The target is bacterial glutathione-dependent formaldehyde-activating GFA.

Target sequence: MKHTGGCLCGAIRFEVTGPFEGFFLCHCSRCRKDTGSSNAANLFSRASELRWLSGESQVTVYNLPETRHVRSFCAVCGSALPSLQTNGTLLVPAGSLDTDVPLRPQGHIFMDSRANWDEKLETLPKFGSFPA

Starting minibinder, 63 residues: SEVERLKRALKTARIFHKIFREFYVEDDDPSVAEAEKAADRRMAAKMKARIEELERELAEAEQ

Modelled complex:
Amino acid sequence: MKHTGGCLCGAIRFEVTGPFEGFFLCHCSRCRKDTGSSNAANLFSRASELRWLSGESQVTVYNLPETRHVRSFCAVCGSALPSLQTNGTLLVPAGSLDTDVPLRPQGHIFMDSRANWDEKLETLPKFGSFPA
Amino acid sequence: SEVERLKRALKTARIFHKIFREFYVEDDDPSVAEAEKAADRRMAAKMKARIEELERELAEAEQ
């Protein structure tokens, strides 16, 4: 199984080959701070290989000191990118992929840490484009 | 059904527990603070306890 993706500005392109074992929406405070959003939508795999197709020199990695929390992002535009952990686990931000993901999120995790505005998002009005 | 709900919850819990242990517990990185590692171990233990609770609930529901 092959998936492609990249950053917002196009400076970085990548390819992930292999299966995803897990897909979770994490609402913990570190993930909220990392993304600037309600959650991080992350795919996990131990059997997938990451290959940078272009722009690898623009990939920036930040490790929150003394923790395992890692941010991988484009130095030009800040877009979140895949990170490979030292134990061989690949973490892929689902939004960084251009190809369809064959896996649905398996659950929301750490909901007790969610932002107050994250409450009942699924009940909000849904518009196909701008509000009307 | 209750049985189907418990089976789905158990499947999800097992997947996340496995990923969490592999990601946060089994990789002994000396740069990570000991308090952080201890919190991760406690979290993994809570996940395992919840899985065991779900297993008991499922066994009871299937009687």

All structures and outcomes here were predicted computationally, not measured.

When D29I was modeled in the binder, the complex with the target was destabilized. D29 sat in the loop between the binder's helices and only grazed target R68, whereas the isoleucine packed against it. The closer contact may not have made up for losing a negative charge near an arginine. The starting design remained the parent sequence, the best design so far and the base for the next mutant.

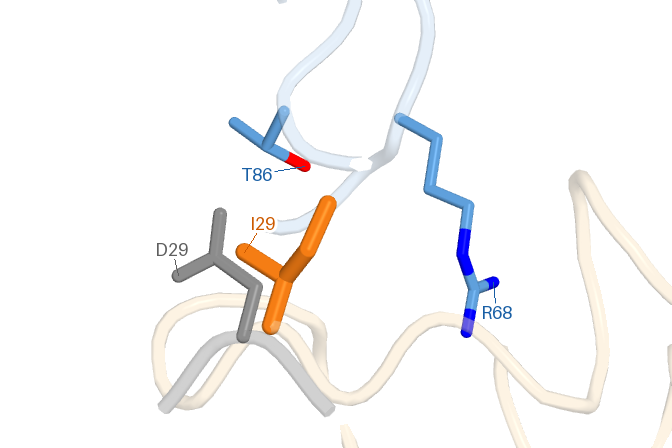
Binder change D29I, with the old side chain in gray, the new one in orange, and target R68 and T86 in blue. Only one of the repeated predictions is pictured each time, with dashes for its possible hydrogen bonds; the discussion ignores those that don't recur across predictions.

The I15H+E22Y+E36Y mutant was predicted to lose a great deal of affinity. In the parent sequence, I15 lay against target F24, E22 formed a salt bridge with target R46, and E36 formed one with target R30. The mutant could not be placed reliably, so its contacts were unknown. Tyrosine cannot replace glutamate's charge, which offered a plausible explanation, but the blame could not be assigned to any one change.

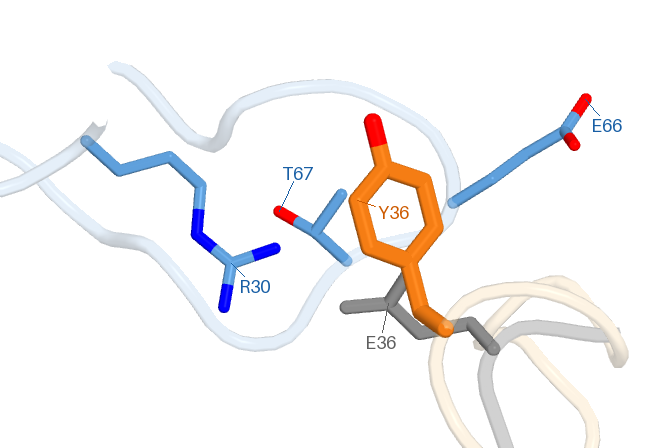
Binder change E36Y, with target R30, E66 and T67.

In silico, Y24L left affinity for the target about the same. Y24, on helix 1, had rested against target R68 and shared a backbone hydrogen bond with it, while leucine only brushed target R68 and N87. Binder D27 also lost its contacts with target R68, T86 and N87. The contacts did not explain why these losses cost so little, and the parent sequence kept Y24.

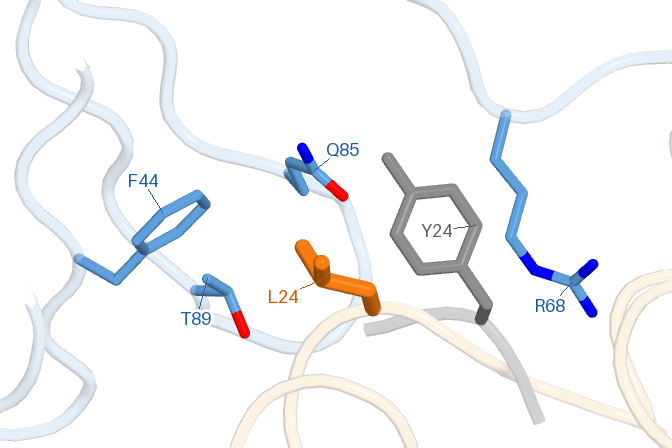
Binder change Y24L, with target F44, R68, Q85 and T89.

With I15M+D27N in place, the target was predicted to be engaged less well than by the parent sequence. The changes affected both the helix 1 contact with target F24 and the loop aspartate, which had hydrogen-bonded to target R68 and T86 and lain against N87. Asparagine keeps roughly the shape of aspartate without its charge, and methionine is longer and more flexible than isoleucine. No dependable model of the complex emerged to show which difference mattered.

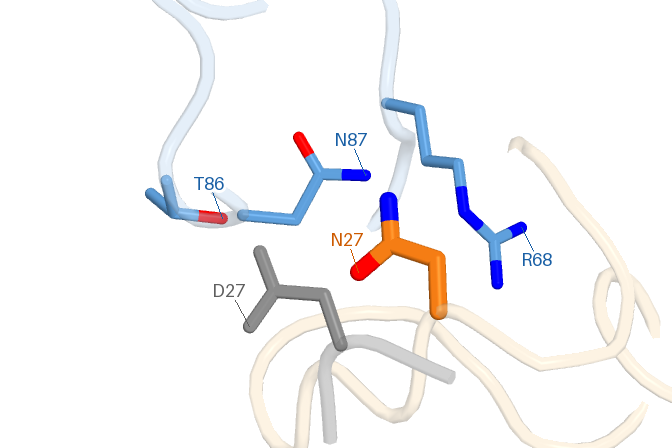
Binder change D27N, with target R68, T86 and N87.

Modeling F16Q+D28Y destabilized the complex. Binder F16, on helix 1, had sat against a hydrophobic patch made of target F24, I109 and F110, while loop residue D28 hardly reached target R68. The mutant's position on the target was uncertain. Putting a polar amide in place of a ring on that greasy surface seemed the likelier cause, although this pair did not separate the two changes.

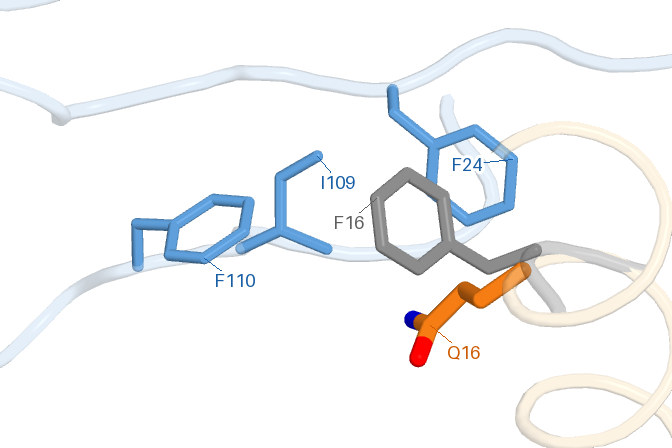
Binder change F16Q, laid onto the earlier design's pose, with target F24, I109 and F110.

The E22M+D29E+E36G mutant suffered a large predicted loss of affinity, and its binding geometry was left unresolved. D29E kept the loop's charge, but the other changes removed the glutamates that had paired with target R46 and R30. Glycine also tends to loosen a helix and has no side chain to lay against target T67, as E36 had done. Lost charge pairing, a less stable helix 2, or both could have been responsible.

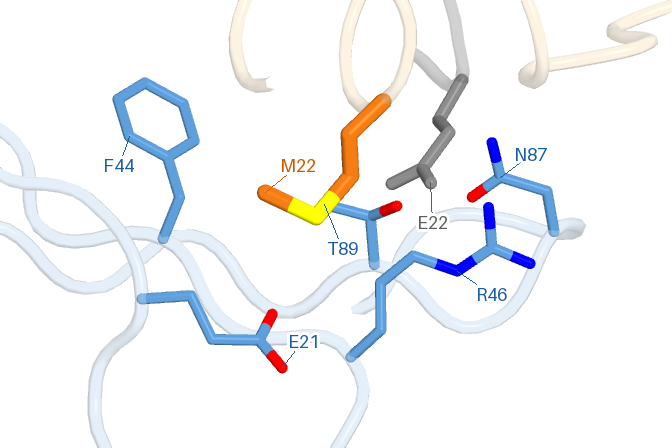
Binder change E22M, with target residues including F44, R46 and N87.

In silico, T12D+F16E+D27T lowered affinity sharply. In the parent sequence, T12 touched target Q106, F16 covered the hydrophobic patch, and D27 tied the loop to target R68, T86 and N87. There was no trustworthy structure from which to read new contacts. A carboxylate is costly to bury among nonpolar side chains, so F16E was a reasonable suspect, though the other changes may have contributed.

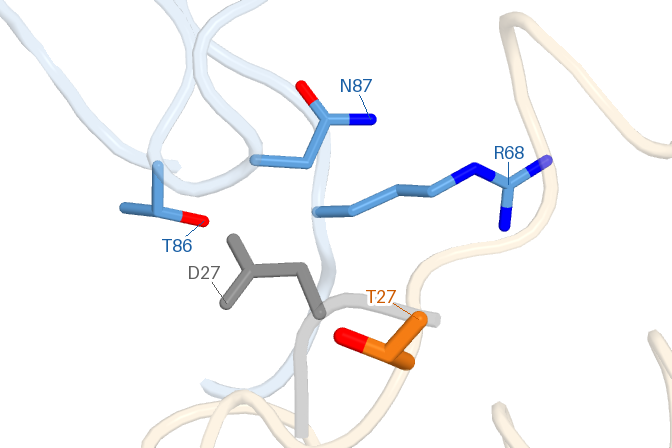
Binder change D27T, with target R68, T86 and N87.

With T12A in place, the modeled binder engaged the target better than the parent sequence did. This helix 1 position lay against target Q106 both before and after, so the contacts alone did not account for the gain. Alanine favors a helix more than threonine does, and its smaller size may have made for an easier fit. The T12A mutant became the parent sequence.

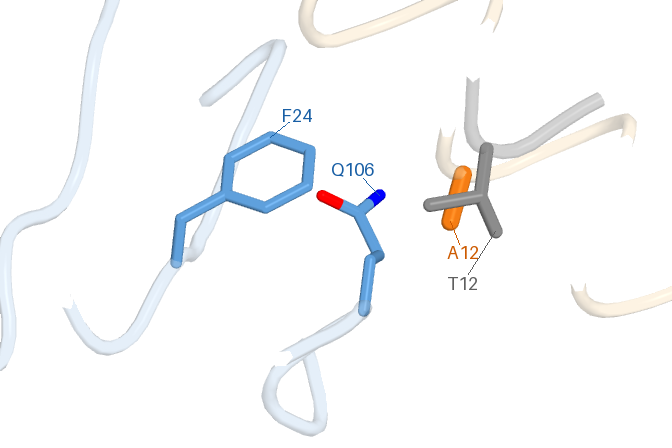
Binder change T12A, with target F24 and Q106.

When I15M was modeled alone on this new parent sequence, the complex was destabilized. Methionine kept the contact with target F24 and also reached target E21. Extending a flexible, nonpolar chain toward a charged residue may have cost more than it returned. The result suggested that I15M could have accounted for the earlier loss with I15M+D27N, and I15 was retained.

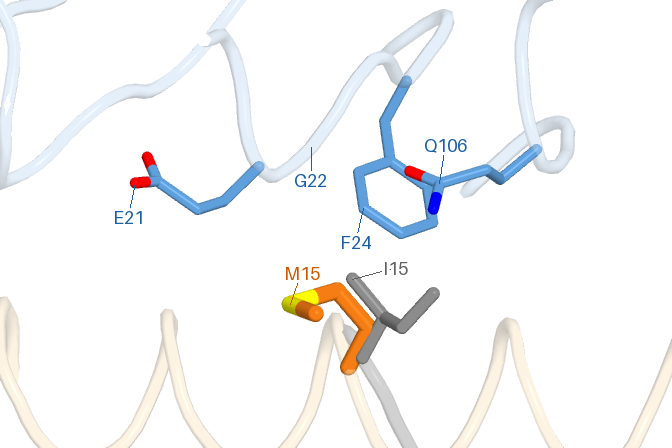
Binder change I15M, with target E21, G22, F24 and Q106.

The F16W+D28Y mutant roughly kept its predicted affinity. Tryptophan covered target F24, I109 and F110 as phenylalanine had, and extended to F44, while binder position 28 still only skimmed target R68. Because D28Y was also present in the weaker F16Q+D28Y mutant, the comparison pointed to a preference for a large hydrophobic ring at position 16, with the caveat that the backgrounds differed by T12A. Neither change was carried forward.

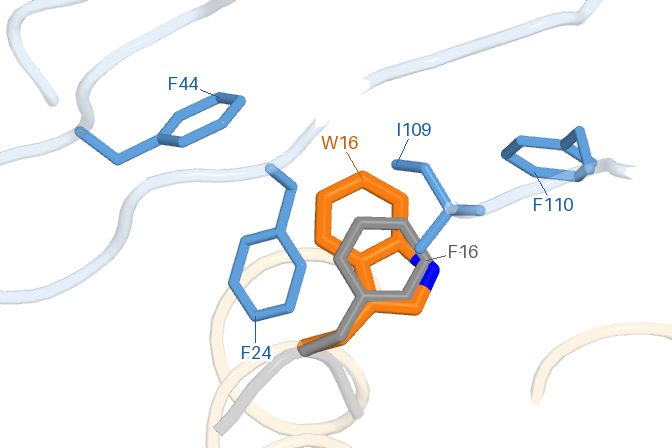
Binder change F16W, with target F24, F44, I109 and F110.

In silico, A33T+M43F lowered affinity for the target. Loop residue A33 had made a backbone-to-backbone hydrogen bond with target E66, whereas threonine merely leaned on that residue. On helix 2, phenylalanine touched target F110 as methionine had, and binder F23 picked up contacts with target F44 and L91. The branched threonine may have disturbed the loop, or the rigid ring may have fitted poorly at position 43. The pair was dropped.

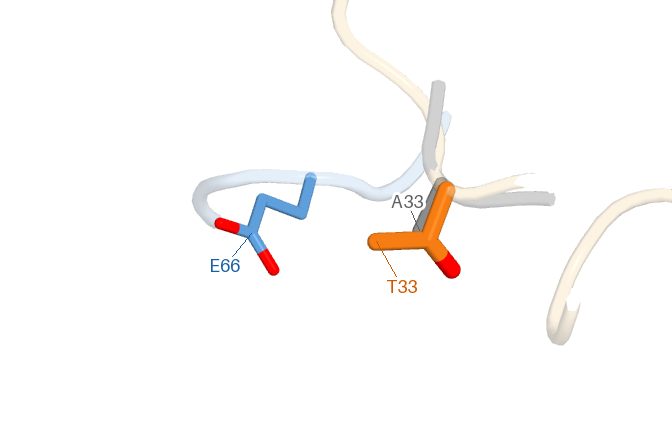
Binder change A33T, with target E66.

With F23T+M43D in place, predicted engagement of the target was better than with the parent sequence. F23, late in helix 1, had packed against target Q85 and N87 and made a backbone hydrogen bond with R68. Threonine kept only the Q85 contact but added a hydrogen bond to target T89. Aspartate at position 43 largely gave up methionine's contact with target F110, and binder V32 lost touch with target E66. The new hydrogen bond may have helped on this fairly polar surface, but neither change was tested alone. Both entered the parent sequence alongside T12A.

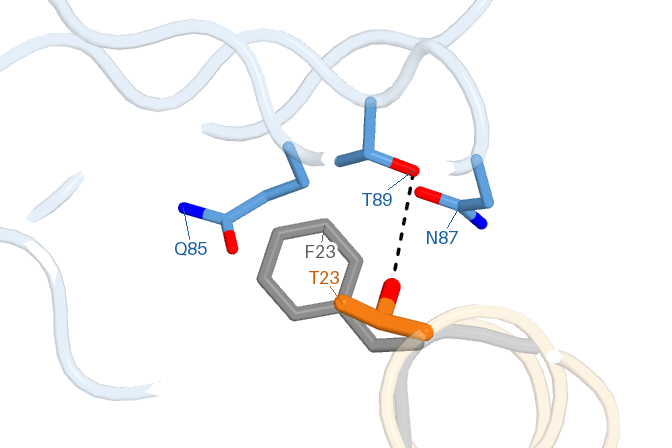
Binder change F23T, with target Q85, N87 and T89.

When I15T was modeled, the complex was essentially unaffected. Threonine lay against target F24 just as isoleucine had. Both residues are compact and branch close to the backbone, unlike the less favorable methionine, so shape may have mattered more here than hydrophobicity. The parent sequence kept I15.

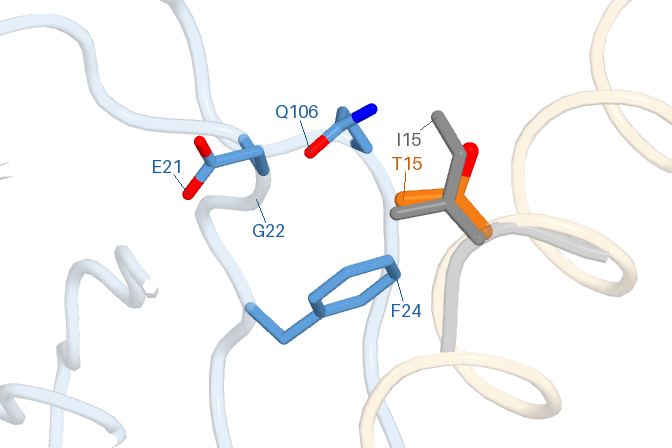
Binder change I15T, with target E21, G22, F24 and Q106.

The E36S mutant lost predicted affinity. From helix 2, glutamate had formed a salt bridge with target R30 and rested on T67, while the short, neutral serine made only a glancing contact with target E66. Binder A33 also stopped packing against E66, and a new hydrogen bond from binder T23 to target N87 did not compensate. This single change supported a role for the R30 salt bridge, in line with the large losses in the mutants containing E36Y and E36G. E36 stayed.

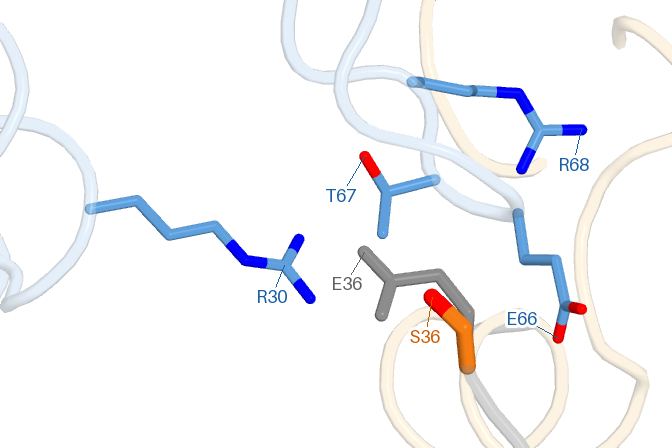
Binder change E36S, with target R30, E66, T67 and R68.

In silico, T23M+D27H+A33S raised affinity for the target. Methionine gave up threonine's hydrogen bond to target T89 but spread across target F44, Q85, N87 and T89, and the backbone hydrogen bond with R68 returned. In the loop, histidine lost the salt bridge that D27 made with target R68 in this parent sequence. It preserved the hydrogen bonds to R68 and T86 and the contact with N87, and added packing against T86. Serine held target E66 as alanine had, backbone hydrogen bond included. Broader packing at positions 23 and 27 plausibly outweighed the lost polar interactions, though the credit belonged to the set. All three changes were carried forward.

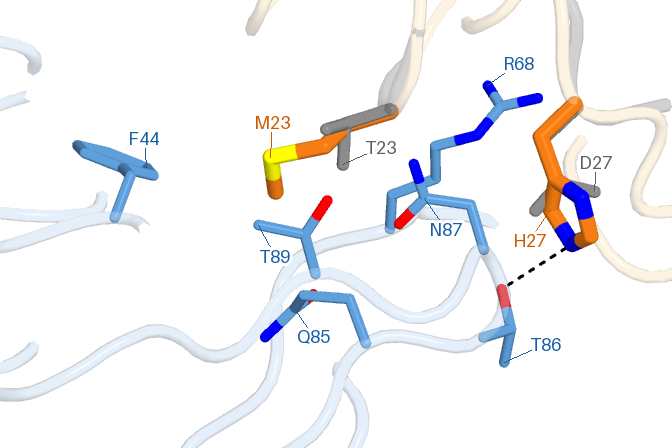
Binder changes T23M+D27H, with target F44, R68, Q85, T86, N87 and T89.

With E22N in place, the target was predicted to be engaged about as well as by the parent sequence. Asparagine lost the salt bridge to target R46 but kept the backbone hydrogen bond with target N87. That salt bridge therefore appeared dispensable, at least in this background, and the earlier losses involving E22Y and E22M may have owed more to their accompanying changes. E22N was not adopted.

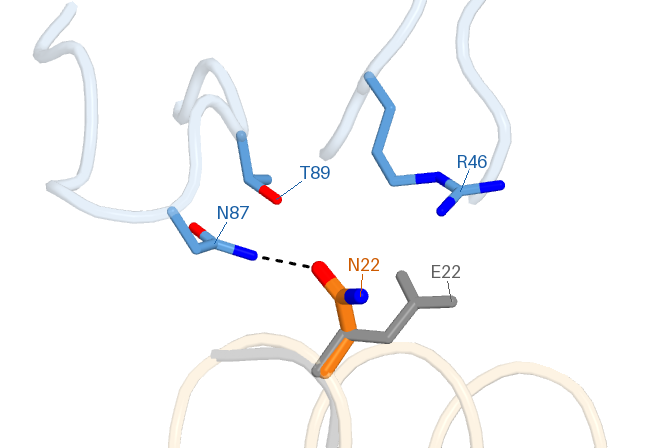
Binder change E22N, with target R46, N87 and T89.

The best design overall was the T23M+D27H+A33S mutant, which differed from the start by T12A+F23M+D27H+A33S+M43D. It was predicted to bind far better than the starting design, and its interface was modeled with confidence.

Its sequence: SEVERLKRALKAARIFHKIFREMYVEHDDPSVSEAEKAADRRDAAKMKARIEELERELAEAEQ

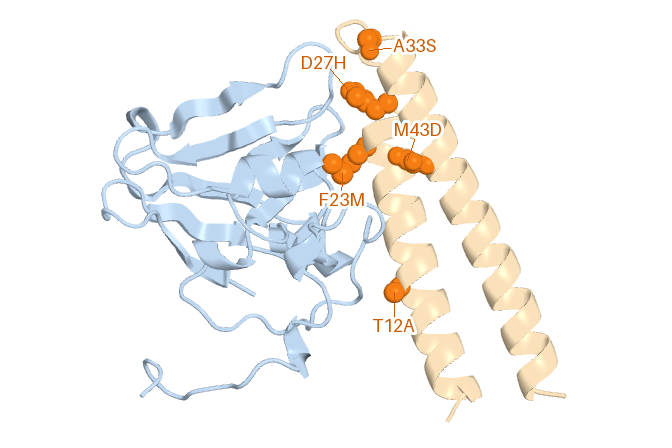
The whole final complex, with the target in pale blue, the binder in pale orange, and side chains that differ from the start as orange spheres.

Taken together, the predictions favored a binder that laid a hydrophobic face of helix 1 over target F24, F44, I109 and F110. Binder position 16 suited an aromatic ring, either phenylalanine or tryptophan. Position 15 suited compact isoleucine or threonine, and position 12 did better with alanine than threonine. In the best design, binder I19 covered target F44, and binder F20 and M47 covered target F110, although these positions were never varied. Position 43 did not need to be hydrophobic.

Around target R68 and the stretch from Q85 to T89, the favored combination was a flexible methionine at binder position 23 and a hydrogen-bonding histidine at 27, with a small residue at 33 keeping the backbone bond to target E66. On helix 2, the predictions favored glutamate at 36 facing target R30. The untested binder D40 paired with target R68, while the charge at binder position 22 seemed optional.

The single changes the models argued against were isoleucine at 29, methionine at 15 and serine at 36. Combined changes also cautioned against a polar or charged residue at 16, other losses of the glutamate at 36, and the A33T+M43F pair. Added contact was not enough by itself, since several mutants touched more of the target and were still predicted to bind less well.